Mutating a minibinder against a NUDIX domain-containing protein from Puniceicoccales

Target sequence: MKSVRSAARALIIQDGKLLTIEMQRGNEPVFYILPGGGQVHGETLEATLKRECLEEIGIAPVMGPIAYVREYIGRNHTFKEAHKDFHQIEVVFRCSLPNGETKVGIDMDKNQIGVRWIPLDELEQLDFFPAVLKEYINNGEVAIDREYLGDIN

Starting binder sequence: SEEYKYDFEDEQLLSDIFFYIVIKLNQKMRNGEGEFSEATREFVEKYKNQGNVDVEEGKKFLRSFSEENLRALLKLLGFKDLIIDQLVEYLK

This is the structural model for those sequences.
Amino acid sequence: MKSVRSAARALIIQDGKLLTIEMQRGNEPVFYILPGGGQVHGETLEATLKRECLEEIGIAPVMGPIAYVREYIGRNHTFKEAHKDFHQIEVVFRCSLPNGETKVGIDMDKNQIGVRWIPLDELEQLDFFPAVLKEYINNGEVAIDREYLGDIN
Amino acid sequence: SEEYKYDFEDEQLLSDIFFYIVIKLNQKMRNGEGEFSEATREFVEKYKNQGNVDVEEGKKFLRSFSEENLRALLKLLGFKDLIIDQLVEYLK
């Protein structure tokens, strides 16, 4: 039976820059995503986010309020062949980093090639997912006008 | 090209690492993967829902293992050699 997964992600904006994970599969173009990942059975979303950030950026962020919730129904989006049976509810928290620093992740995905602070005004030029987030960039911040964004990527 | 050095004098980093160990141990225990002492199970039960680990209790817990067993534990939990080597040396 197909299941719906849940995930936690961190929206971290400092000095007009968004913290991202730089990803590359083989020789394909580089793309960018928010830190975080899938919830494991028995975890709270806080525990999920702390675990994923330790793995990816070497530090657990200070969690703030939920920025938005979205779904990703893979069949409906660009990577549909690889993700045709994938469905994830993604809860994104506004977060900050103590001292504004990242460290070396302790168990980074093989496709993670970097941790990048990207100026928000440069994000439009890059393959960042979910791309819909670019629509909410305003004056050096991300200003989301509703809590649930639906199925977006 | 110098190897990255973790700052284990940073107590927040240590607390985060110890909590990560608790999370990974709990996952292994839930999945029936590996065999764990009663002391290890008690440590996990104490901290699995707390979001942090007391640094001195975390150090005491890890120091209770021989170096060989600590390395094996950390490998089982998915740590890379870089952090394993440095953490084991720090805890001596």

Every structure and every change in binding described here was computed by a prediction model, and none was measured.

The first step was Y4F, in a binder loop where the tyrosine rested against the target's K103 and V104. The mutation was predicted to weaken binding, and the model could no longer place the binder reliably. Phenylalanine keeps the ring and lacks only the hydroxyl, so that polar group may have mattered, although no hydrogen bond was seen from it.

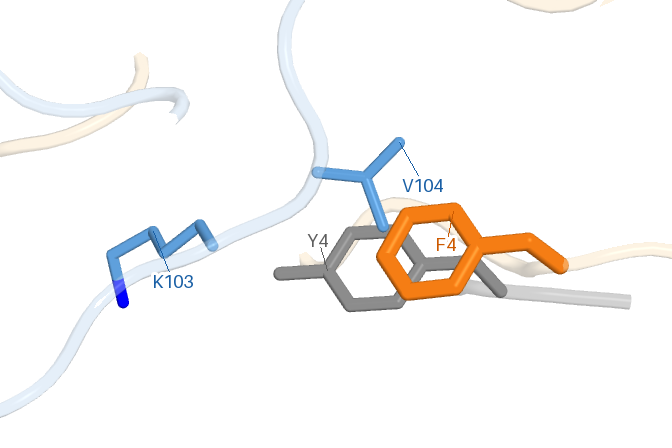
Y4F beside target K103 and V104, with the old side chain in gray, the new one in orange and target residues in blue. Only one of the repeated predictions is pictured each time, with dashes for its possible hydrogen bonds; the text goes by what most predictions agree on, which may be fewer bonds.

L13T altered a leucine in the binder's first helix that only grazed the target's G58 and K103. Predicted binding was essentially unchanged, and the starting design was kept. The threonine hydrogen-bonded to K103, while binder Y6 gained contact with K103 and binder F19 with target A47. These additions evidently brought no net advantage.

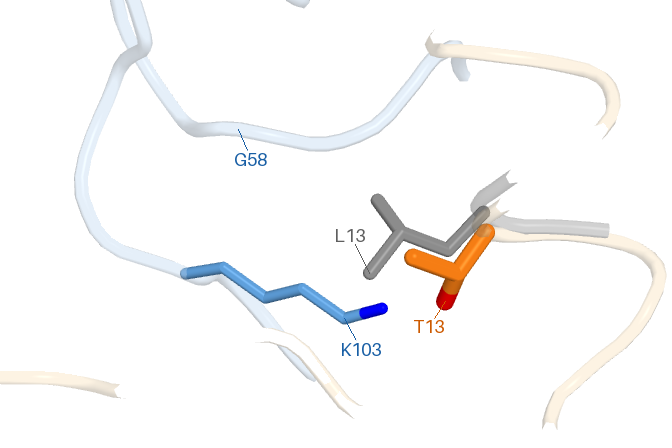
L13T near target G58 and K103.

Further along that helix, Q27R replaced a glutamine that lay against target V40 and hydrogen-bonded to target E43. This was predicted to weaken binding, and the binder's position became uncertain. Arginine might seem a natural partner for E43, but its greater length, or the positive charge of nearby target R51, may have made it a poor fit.

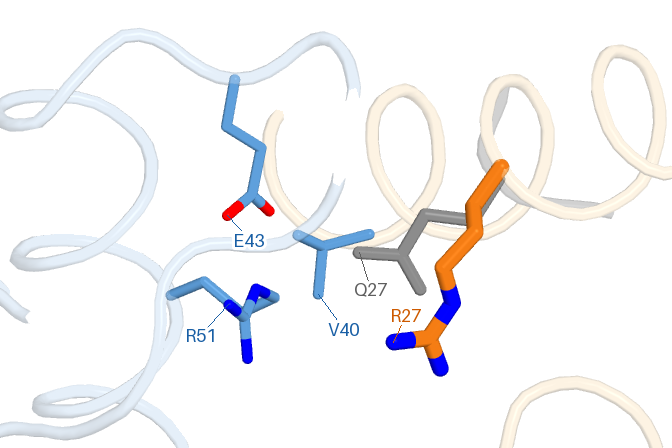
Q27R among target V40, E43 and R51.

Q27L put a hydrophobic side chain in place of the same glutamine, next to target V40 and E43. Leucine, too, was predicted to weaken binding, with no dependable arrangement of the complex. It cannot hydrogen-bond through its side chain, and the two results together suggested that the site suited a neutral, polar residue of glutamine's size.

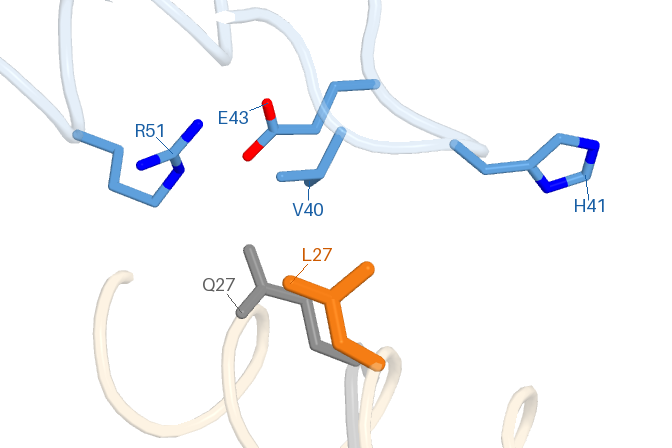
Q27L with target V40, H41, E43 and R51.

I23Y enlarged a residue of the binder's first helix that made only glancing contact with the target's E43 and R51. The model predicted weaker binding and found no convincing placement for the binder. Light contact need not mean spare room, and the aromatic ring may have been too bulky to lie against the target's helix.

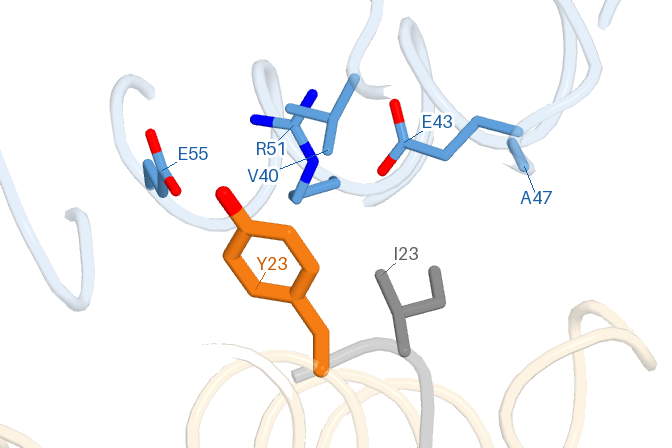
I23Y facing target V40, E43, A47, R51 and E55.

D10I removed a binder loop aspartate that formed a salt bridge with target K103. It was predicted to weaken binding and left the docking in doubt. Isoleucine offers nothing to a lysine's charged tip, so the lost charge pair was a plausible cause.

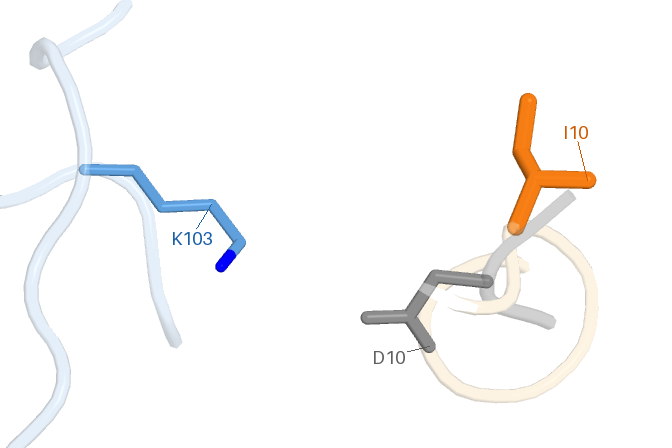
D10I next to target K103.

K80N changed a lysine in another binder loop, where it formed a salt bridge with target D107. The mutation was predicted to strengthen binding greatly, and this variant became the best design so far. The asparagine hydrogen-bonded to the backbone of target G105 and I106, and its own backbone bonded to that of I106. Elsewhere, binder K24 gained a salt bridge with target E55. A short amide probably fastened the two loops together more precisely than a long, flexible lysine could.

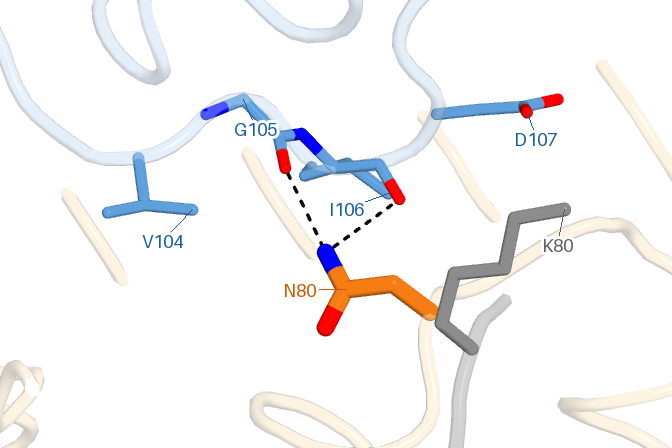
K80N alongside target V104, G105, I106 and D107.

With N80 carried forward, E2K reversed a charge near the binder's N-terminus, where the glutamate had no lasting contact with the target. The prediction was for much weaker binding. The lysine made no stable contact either, so the contacts did not explain the result.

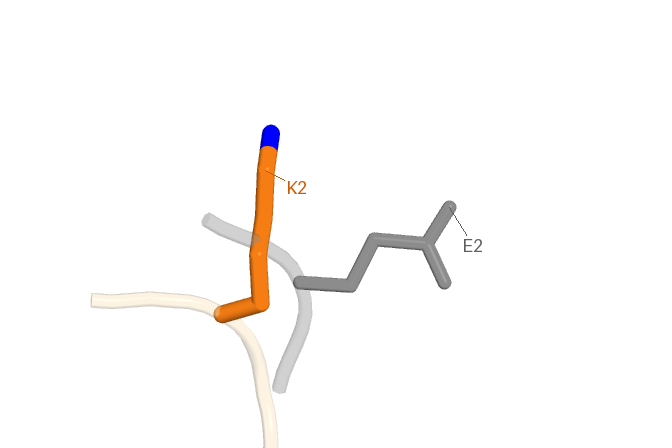
E2K, with no target residue close enough to be drawn.

L13E returned to the binder's L13, which in the best design so far leaned on target K103. This was predicted to weaken binding. The glutamate nevertheless formed a salt bridge with K103, and binder Y4 and Y6 gained contacts with target T102 and K103, respectively. As with threonine earlier, a polar bond to this lysine brought no benefit, perhaps because it did not repay the loss of leucine's packing and the cost of shedding water.

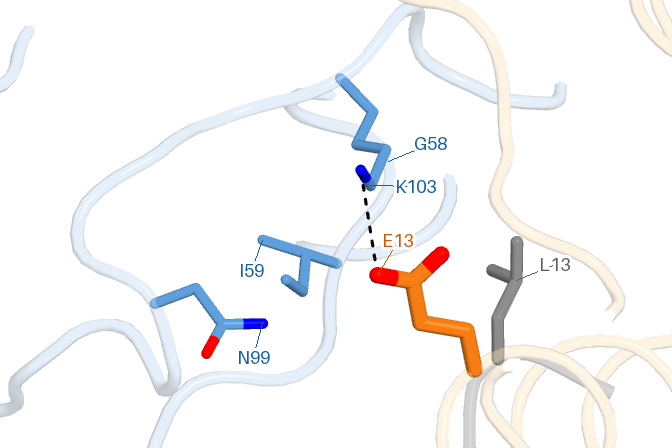
L13E near target G58, I59, N99 and K103.

Q27R was then tried in the binder carrying N80, where the glutamine touched target V40 but showed no hydrogen bond to target E43. Here it was predicted to weaken binding sharply, and the complex again lacked a reliable structure. Since there was no E43 bond to lose, the trouble probably lay at least partly in arginine's own size or charge.

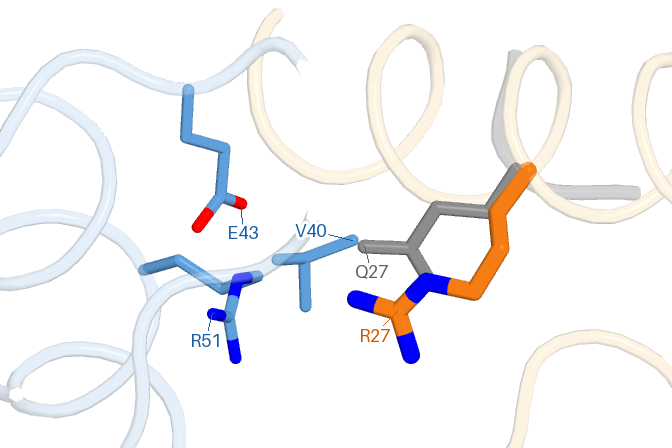
Q27R in the N80 binder, with target V40, E43 and R51.

F79M exchanged the binder loop phenylalanine just before N80, whose ring sat against target I106. Binding was predicted to weaken. The methionine only brushed I106, although binder Y6 and N80 picked up packing against that residue. A flexible chain apparently covered the isoleucine less well than a broad, rigid ring.

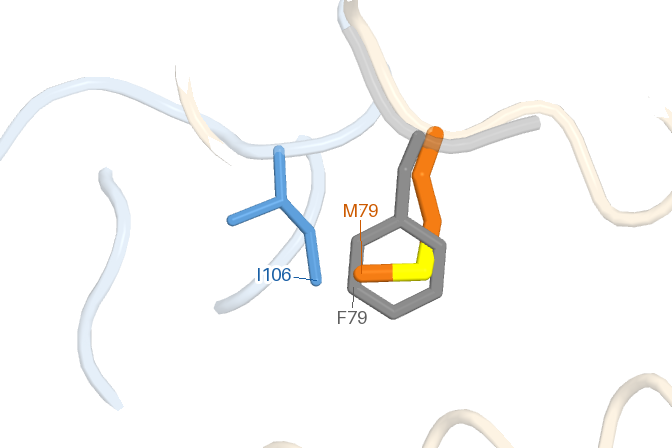
F79M beside target I106.

R30S shortened an arginine in the binder's first helix that hydrogen-bonded to target H41, including its backbone. The mutation was predicted to weaken binding severely, and no trustworthy complex emerged. Serine can form hydrogen bonds, but it was probably too short to reach this target loop.

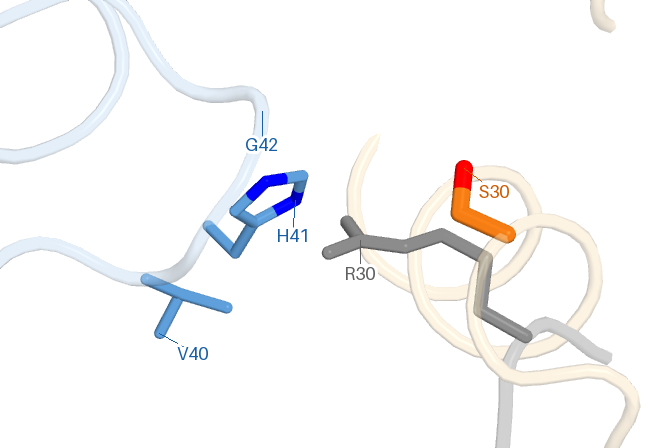
R30S opposite target V40, H41 and G42.

D16W replaced an aspartate in the same helix that paired with the charge of target K50 and lay against target L54. Much weaker binding was predicted, and the model could not settle on a position for the binder. Tryptophan might have been expected to suit the leucine, but it removed the salt bridge and probably crowded the target's helix.

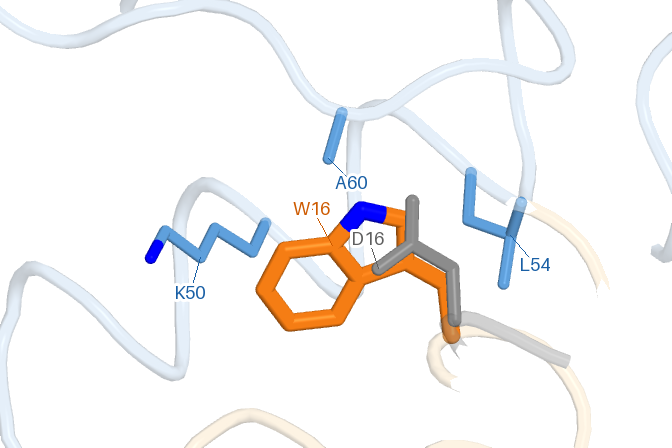
D16W with target K50, L54 and A60.

F79R put a charged side chain where the binder's phenylalanine covered target I106. It was predicted to weaken binding substantially, leaving the arrangement of the two proteins unclear. Arginine's water-loving tip was probably a poor substitute for an aromatic face on a hydrophobic side chain.

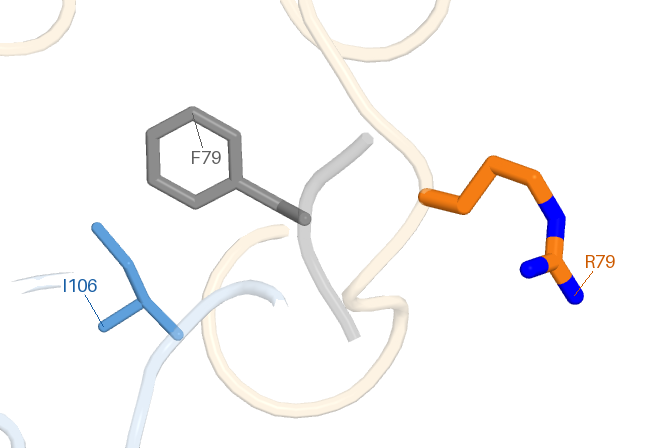
F79R next to target I106.

R30L placed leucine at the binder position where arginine hydrogen-bonded to target H41. A large loss of binding was predicted, again without a credible placement. Serine had offered polarity without reach, and leucine offered moderate bulk without polarity, so the site seemed to need both length and hydrogen-bond donors.

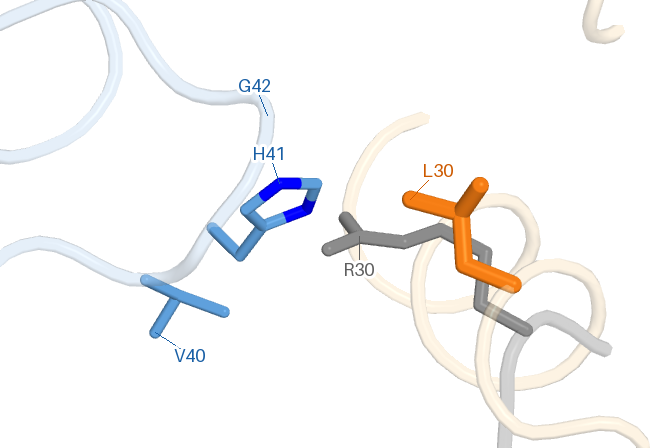
R30L opposite target V40, H41 and G42.

F79L swapped the binder's ring on target I106 for a branched hydrophobic group. This was predicted to weaken binding markedly. The leucine scarcely reached I106, and although binder Y6 gained contact there, the salt bridge from binder K24 to target E55 disappeared. With methionine, arginine and leucine all falling short, phenylalanine's size and flat shape seemed to matter beyond hydrophobicity alone.

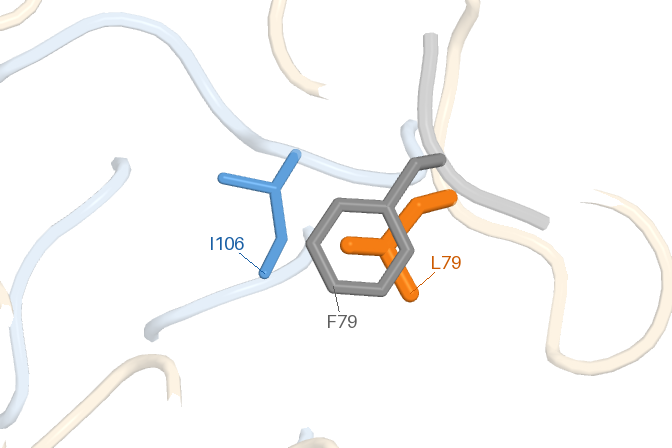
F79L beside target I106.

G51M added a side chain to a binder loop glycine that met the target only through a backbone hydrogen bond to K50. It was predicted to strengthen binding considerably, making G51M/K80N the best design so far. The methionine kept that bond and spread across target E46, A47 and K50. Binder F19 also gained contact with target A47 and L54, and binder I23 with target E43. The new side chain probably covered a bare patch formed by the alanine and the carbon stems of its charged neighbors, which may have helped seat the binder's first helix.

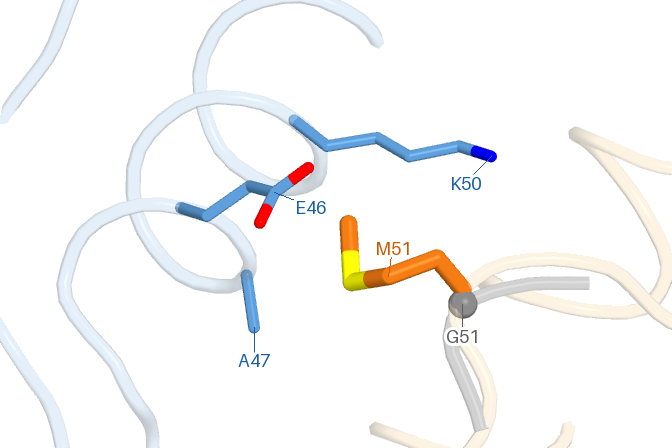
G51M against target E46, A47 and K50.

M51Q replaced that binder methionine, lying across target E46, A47 and K50, with a polar residue of similar length. The model predicted far weaker binding, so methionine was retained. Glutamine preserved the backbone bond to K50 but lost the packing. Binder I83 gained contact with target I106, while binder F19 lost target L54 and the bridge from binder K24 to target E55 broke. Because all three residues tried at position 51 made the backbone bond, methionine's advantage most likely came from its nonpolar side chain.

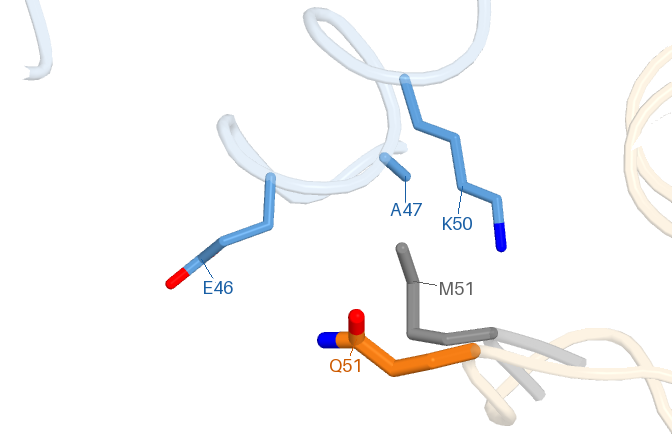
M51Q with target E46, A47 and K50.

The best design overall was G51M/K80N, which was predicted to bind far more strongly than the starting design and had a confidently modelled interface.

Final binder sequence: SEEYKYDFEDEQLLSDIFFYIVIKLNQKMRNGEGEFSEATREFVEKYKNQMNVDVEEGKKFLRSFSEENLRALLKLLGFNDLIIDQLVEYLK

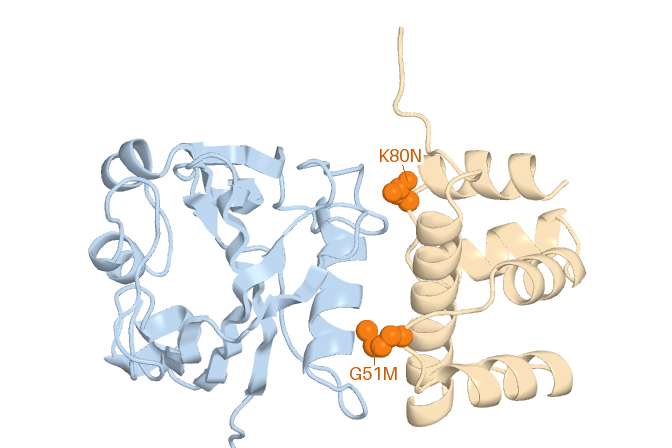
The whole final complex, with the target in pale blue, the binder in pale orange and the side chains of M51 and N80 as orange spheres.

Along the target's helical surface, the predictions favored nonpolar cover flanked by matched charges. Binder M51 lay over target E46, A47 and K50, and binder F19 and Y20 together covered target A47, K50, R51, L54, E55 and I106, though those two aromatic residues were never mutated. Binder D16 paired with target K50, and binder K24 and Y20 bonded to target E55.

At the target's loops, the predictions favored side chains of particular reach and shape. The stretch from target V40 to E43 suited a neutral glutamine at binder position 27 and a long hydrogen-bond donor, arginine, at 30. Target K103 and V104 suited tyrosine at binder position 4, and aspartate was preferred to isoleucine at 10 in the starting design. Target G105 and I106 suited phenylalanine at binder position 79 and a short amide at 80 that could bond to their backbone.

The predictions argued against large rings at binder positions 16 and 23, arginine or leucine at 27, shorter side chains at 30, glycine or glutamine at 51, and loss of the ring at 79. They also disfavored lysine at position 2, for no visible reason. A salt bridge was not enough to recommend a residue: adding one at position 13 was predicted to weaken binding, while trading one for backbone hydrogen bonds at 80 was predicted to strengthen it greatly.